# Reading an antibody interface on translation initiation factor 2 subunit beta

The starting design was an antibody Fv sitting across two loop regions of translation initiation factor 2 subunit beta. Its heavy chain (HC) used CDR-H3 to lie along the first loop and reach a neighbouring helix, while CDR-H1 and CDR-H2 met the second. The light chain (LC) held the near end of the first loop.

Target: MSEDYEKLLDRALEQVPKAVLESSRFQIPEAEVAIVGNRTILRNFRSIASALNREPEHLIKYLLRELGVAGNIEGTQAVFQGKFLNTAVDERIRRYVEEFVLCRECGKPDTRLERRERFYILRCEACGARASMRSV

Starting design: VH: QVQLRESGPGLVKPSQTLSLTCTVSGDSVSKGGRNWNWIRQRPGRGLEWIGYILSSGTTKYNPSLRSRIAISLETAKNQLSLRLSSVSAADTAIYYCARQRNKFVGLIRVSFFDFWGQGTLVTVSS VL: DIQMTQSPSSLSASVGDRVTITCRASHNINIFLNWYQQKPGKAPKLLIYAASTLQSGVPSRFSGSGSRTDFTLTISSLQPEDFAAYYCQQSDGLPYTFGQGTRLEIK

Predicted starting complex, target first:
Amino acid sequence: MSEDYEKLLDRALEQVPKAVLESSRFQIPEAEVAIVGNRTILRNFRSIASALNREPEHLIKYLLRELGVAGNIEGTQAVFQGKFLNTAVDERIRRYVEEFVLCRECGKPDTRLERRERFYILRCEACGARASMRSV
Amino acid sequence: QVQLRESGPGLVKPSQTLSLTCTVSGDSVSKGGRNWNWIRQRPGRGLEWIGYILSSGTTKYNPSLRSRIAISLETAKNQLSLRLSSVSAADTAIYYCARQRNKFVGLIRVSFFDFWGQGTLVTVSS
Amino acid sequence: DIQMTQSPSSLSASVGDRVTITCRASHNINIFLNWYQQKPGKAPKLLIYAASTLQSGVPSRFSGSGSRTDFTLTISSLQPEDFAAYYCQQSDGLPYTFGQGTRLEIK
Repeated sequence: MSEDYEKLLDRALEQVPKAVLESSRFQIPEAEVAIVGNRTILRNFRSIASALNREPEHLIKYLLRELGVAGNIEGTQAVFQGKFLNTAVDERIRRYVEEFVLCRECGKPDTRLERRERFYILRCEACGARASMRSV
Repeated sequence: QVQLRESGPGLVKPSQTLSLTCTVSGDSVSKGGRNWNWIRQRPGRGLEWIGYILSSGTTKYNPSLRSRIAISLETAKNQLSLRLSSVSAADTAIYYCARQRNKFVGLIRVSFFDFWGQGTLVTVSS
Repeated sequence: DIQMTQSPSSLSASVGDRVTITCRASHNINIFLNWYQQKPGKAPKLLIYAASTLQSGVPSRFSGSGSRTDFTLTISSLQPEDFAAYYCQQSDGLPYTFGQGTRLEIK
């Protein structure tokens, strides 16, 4: 019983805010891809969208346009009507991050997109910068 | 071609404020995507990061010096500045400004100092 | 703070030699490690970033390797202009920190 308390305490200490140990590390999750017939399944699609703090619908619209294919979200996965290696998918996600996720001022990924009538606003939660963005 | 050049007094008395300016040519301190850094090198020692400033005015400072540092931009002159207060002999060093870039290598976001000024020696002595 | 330890502190070598300089981080810094060259009276110059990516304009005789905590800068065939001080630098966390330097001298 006291063993469970110590394990809970250890997990709490592991979650000490990164502000105490400031890190500049950023990595895009690797695409986990399976090719089934003439389709590509991005198995960790929602996990990627979550890591980037982006709506899955915004991300998939970008990926479909950049890959030049039809597709949709199925549960936690994205399905593309075409054959793509994980490296091709990774490259497009990297471009998405550069265009729609990274702050133009401080370069940090702690951003959100705010919808306007005909465009988006990229708002940085780290430095407060704002930039207008094209629609996908 | 990007060039950075430090300027300021070479001699500062103890307890006073060290003030330096870095003039940038071939790039703009008002453009995003760059971190503008101050780094110093004490005689016979390694390099020590002081802090950086972004075009937004956001700063980050080395905790060991944080209470004494102020970094600012003068965008009209395309300059950044360093003020280091309450100096002692331990602050005698060559002071560099440096441009930091951030790029993807694969899926990993990396940072490095791609251009440095020539450095300016500041001596703290009575 | 992440401490960076270079080895050796100084090294004597001849033109044409293969030289290896090592850098150890006190924490796992993944590939967030850069190498700089500094000649006397000159600014540091970026050689390698992300442990192994060669900066544009840097001769191919320079190479870097390693990850996590142990990193190596290699010069495959020394040239006269390579006699300088060399510094590793971690960019994984703030404050950014540098190794104490390695002076490469003419034998």

Numbering is sequential along each chain. Nothing was tested at the bench, so all structures and binding effects here are model predictions.

## CDR-H1 and CDR-H3

Round 1 made two replacements, HC G33->K and HC I108->Y. The glycine had formed backbone hydrogen bonds with target R104 and E105, and the isoleucine had rested against target Q27. Predicted binding was much weaker, and the complex could not be modelled reliably. Lysine may have crowded the close backbone approach, though tyrosine could equally have been responsible.

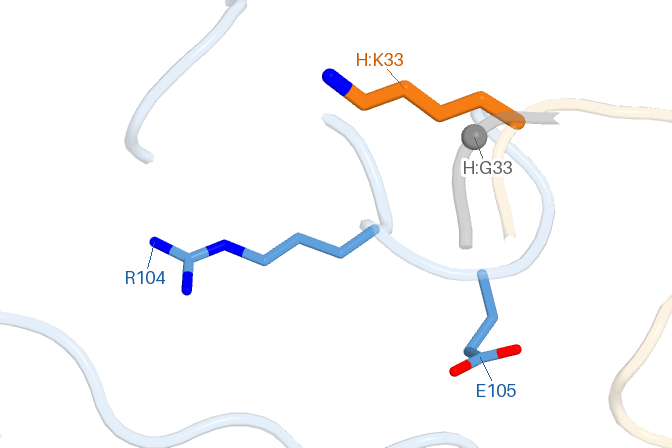
HC G33->K beside target R104 and E105, with the old side chain gray, the new orange and target residues blue. Throughout, dashed lines are the polar contacts of just the one model drawn; the discussion ignores those that don't recur across predictions.

Round 2 tried HC G33->A, at the same backbone contact, with HC R109->Y. The arginine had hydrogen-bonded backbone to backbone with target F26 and lain against F26 and L102. Predicted affinity rose, and the pair became the baseline. Alanine kept the bond to E105, while tyrosine preserved the arginine's contacts and added a hydrogen bond to the target G107 backbone. Elsewhere, HC Y52 bonded to target K108 and LC D92 to the target R25 backbone, although HC F104 lost target L102. A ring with a polar tip plausibly suited this partly hydrophobic spot, but neither replacement was tested alone.

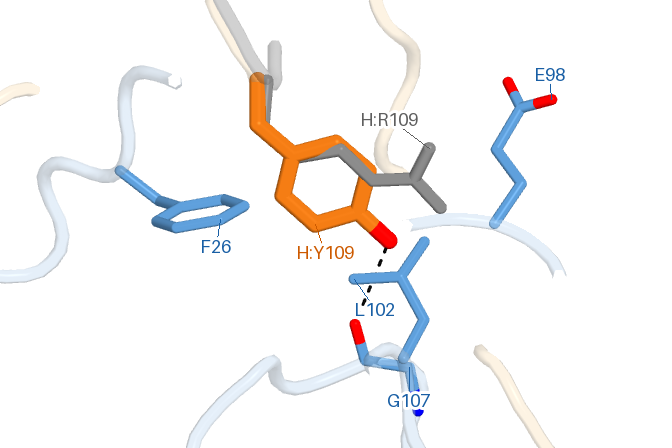
HC R109->Y with target F26, E98, L102 and G107.

Round 3 combined HC F104->Y and HC I108->Q. The phenylalanine had nestled among target F26, I28, R94, V97 and E98, and the isoleucine against Q27. The result was far weaker predicted binding, with no dependable placement of the antibody. Both replacements added polarity, and burying a hydroxyl among nonpolar groups may have been costly.

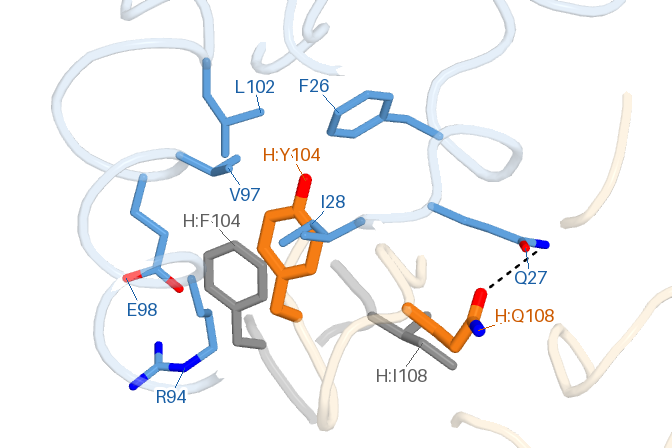
HC F104->Y and HC I108->Q with target F26, Q27, I28, R94, V97, E98 and L102.

## The loops facing target E22 to E30

In round 4, HC I108->P altered the Q27 contact, and LC D92->S replaced a residue that had hydrogen-bonded through the backbone to target S24 and R25 and formed a salt bridge with R25. Predicted affinity fell steeply, leaving the arrangement uncertain. Serine cannot supply that charge, and proline might have distorted a stretch of CDR-H3 that paired with the target backbone.

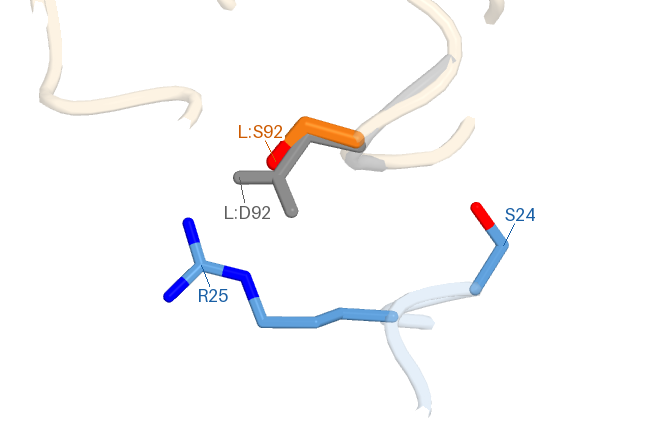
LC D92->S laid onto the earlier design's pose, with target S24 and R25.

Round 5 brought HC L107->F and LC N30->E. The leucine had shared a backbone hydrogen bond with target I28 and leaned on I28, E30 and D90, while the asparagine had bonded to target Q27. Binding was predicted to be much weaker, and no trustworthy complex emerged. The rigid ring may have fitted poorly, or glutamate may have lost the Q27 bond.

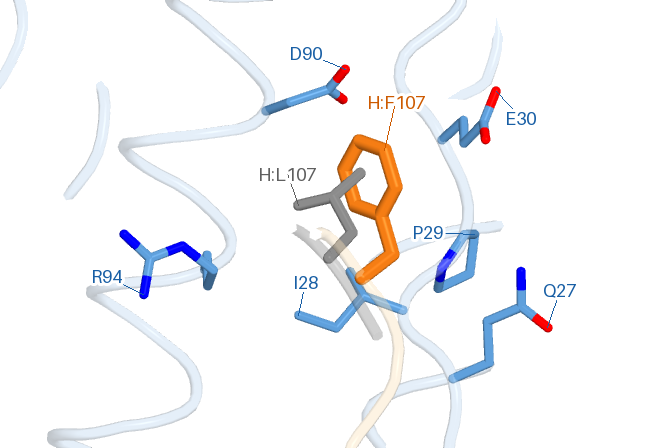
HC L107->F with target Q27, I28, P29, E30, D90 and R94.

Round 6 revisited that leucine with HC L107->M, alongside LC L94->F at a residue touching target E22. Predicted affinity was essentially unchanged, so the baseline stayed. Methionine, flexible and close to leucine in size, reproduced its contacts. Phenylalanine spread over target E22, S23 and S24 and bonded to the E22 backbone, but the HC Y52 and LC D92 bonds gained in round 2 disappeared. Gains and losses may have cancelled.

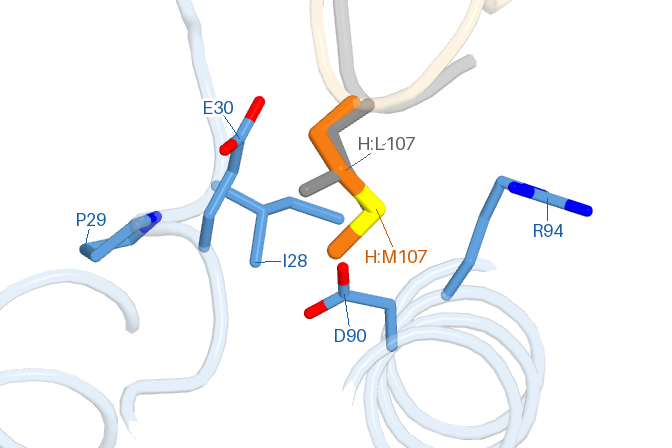
HC L107->M with target I28, P29, E30, D90 and R94.

## The rim around CDR-H1, CDR-H2 and the light chain

Round 7 paired HC G32->H, where glycine had grazed target R104 and E105, with LC I29->Y, where isoleucine had just reached target R25. Predicted affinity dropped sharply. Histidine still brushed R104 and tyrosine R25, so the contacts did not explain the drop. The larger side chains may have disturbed the antibody's own loops.

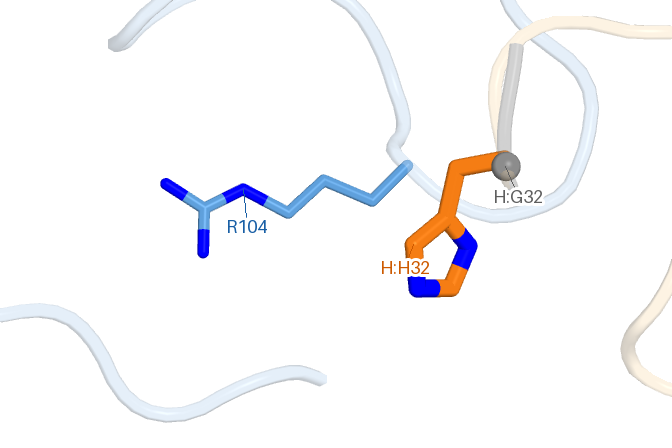
HC G32->H near target R104, with the old binder laid onto the new pose.

The replacements in round 8 were HC L54->F, at a contact with target C106, and LC D92->E, at the R25 salt bridge. Predicted binding weakened greatly, and the docking was unreliable. Glutamate retained the charge, so its extra length may have mattered, unless the ring beside C106 was the problem.

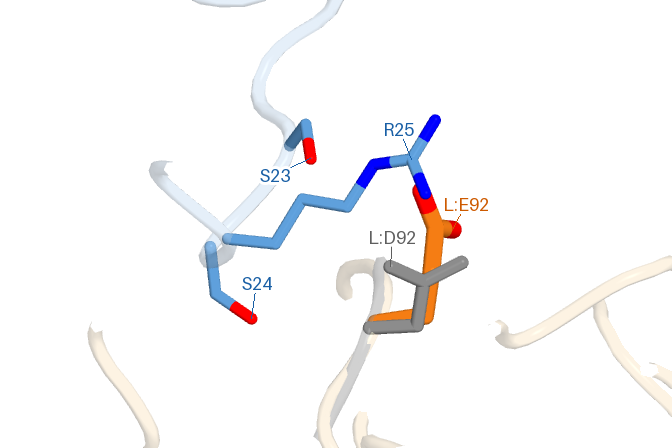
LC D92->E with target S23, S24 and R25.

Round 9 took the leucine against C106 in another direction, HC L54->I, and added HC N102->R at a position with no consistent target partner. Predicted binding was stronger, making this the baseline. Isoleucine touched both target C106 and C127. Arginine bonded to the C106 backbone and lay against target K108 despite their shared positive charge. HC A33 regained its bond to target R104 and HC Y109 settled against G107, while LC D92 lost its backbone bond to R25. Together, these changes probably secured the second loop more closely.

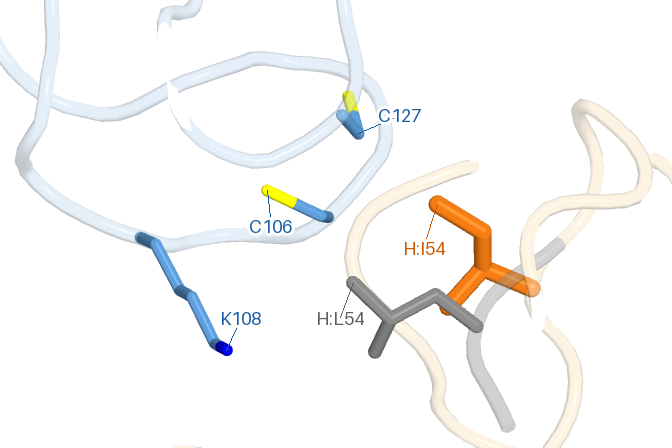
HC L54->I with target C106, K108 and C127.

Round 10 repeated HC L107->F, at the contact with target I28, E30 and D90, now with LC L94->W, where leucine only skimmed target E22. A large fall in predicted affinity followed. Phenylalanine kept the leucine's contacts and tryptophan rested on E22, but HC F104 lost target R94 and E98. With round 5, this suggested that a ring at HC 107 could unseat its neighbour, although other replacements accompanied it both times.

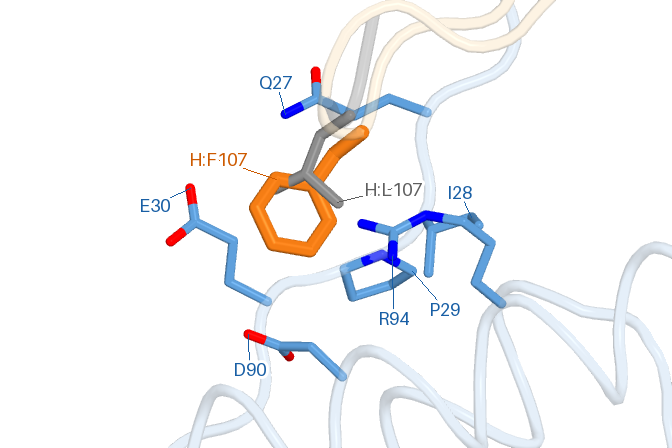
HC L107->F with target Q27, I28, P29, E30, D90 and R94.

Round 11 introduced HC T58->I and LC G93->V. The threonine had lightly touched target C127, and the glycine target E22 and S24. Predicted affinity rose, and both were carried forward in the baseline. Isoleucine made firmer contact with C127, whereas valine only brushed target A19 and E22. Nonpolar packing against the cysteine seemed the likelier explanation, though valine could have stiffened CDR-L3.

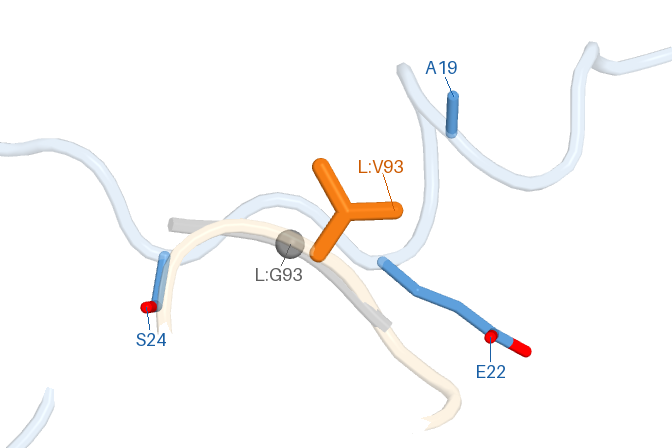
LC G93->V with target A19, E22 and S24.

## Around target R25, F26 and I28

Round 12 applied HC F104->D to the ring lodged between target F26, I28 and the helix, plus LC S91->R at a position then lacking a regular contact. Predicted binding was far weaker, with no credible pose. Aspartate would have put a charge in a largely nonpolar pocket, and arginine may have been hard to accommodate.

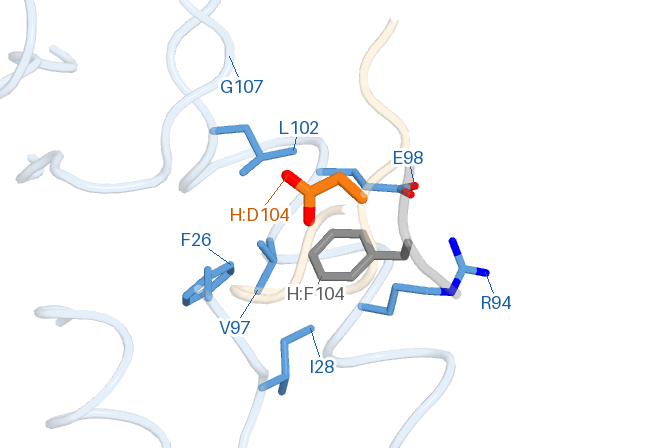
HC F104->D laid onto the earlier design's pose, with target F26, I28, R94, V97, E98, L102 and G107.

Round 13 placed charges at two packing contacts, HC I108->E against target Q27 and LC F32->R against target R25. Predicted affinity fell a long way. Both contacts survived, and arginine even bonded to the target F26 backbone. Repulsion from R25, or the cost of stripping water from the new charges, may have outweighed that bond.

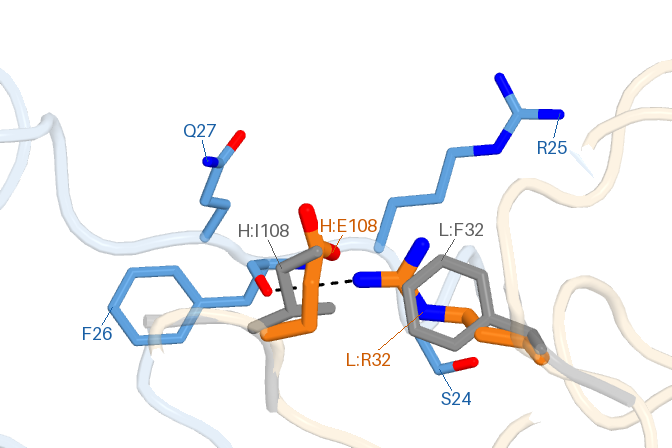
LC F32->R and HC I108->E with target S24, R25, F26 and Q27.

Round 14 tried HC I58->M at the target C127 contact and HC F104->L in the pocket beside target F26 and I28. Although both stayed hydrophobic, predicted binding was much weaker and the antibody's position unresolved. Shape presumably mattered too: leucine lacks the broad, flat ring, and methionine lacks isoleucine's branching.

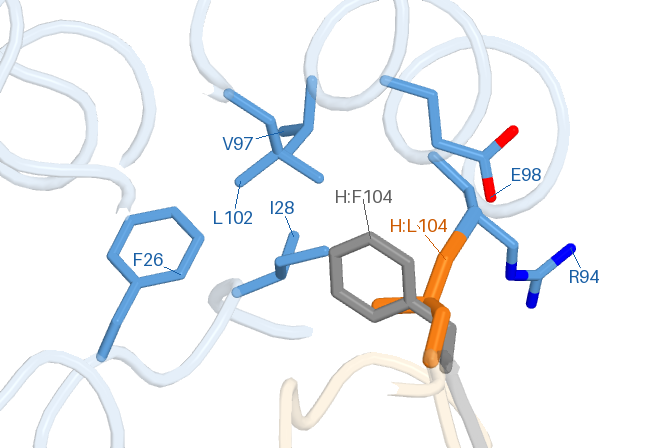
HC F104->L with target F26, I28, R94, V97, E98 and L102.

## The whole interface

The best design came from round 11 and carried HC G33->A, L54->I, T58->I, N102->R and R109->Y, plus LC G93->V. Its interface was modelled with confidence, and its predicted binding was far stronger than at the start.

Final design: VH: QVQLRESGPGLVKPSQTLSLTCTVSGDSVSKGARNWNWIRQRPGRGLEWIGYIISSGITKYNPSLRSRIAISLETAKNQLSLRLSSVSAADTAIYYCARQRRKFVGLIYVSFFDFWGQGTLVTVSS VL: DIQMTQSPSSLSASVGDRVTITCRASHNINIFLNWYQQKPGKAPKLLIYAASTLQSGVPSRFSGSGSRTDFTLTISSLQPEDFAAYYCQQSDVLPYTFGQGTRLEIK

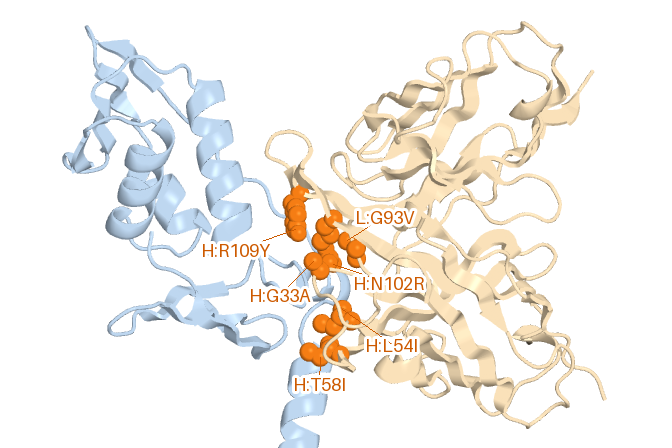
The whole final complex, with the target pale blue, the binder pale orange and side chains that differ from the start as orange spheres.

The predictions favored keeping the CDR-H3 core: phenylalanine at HC 104 between target F26, I28 and the helix, leucine or methionine at HC 107, and isoleucine at HC 108 against target Q27, with backbone bonds to F26 and I28 intact. Around target R25, they favored the ring of LC F32 and the short acid of LC D92.

The predicted gains clustered around target R104 to K108 and C127. There the model preferred a small residue at HC 33, branched hydrophobics at HC 54 and 58, and arginine at HC 102 and tyrosine at HC 109 to reach the target backbone.

It disfavored designs with substitutes at HC 104, HC 108 or LC 92, a ring at HC 107, a positive charge facing target R25, or bulk at HC 32 and 33. Because every replacement came paired, these preferences remained inferences about the individual positions.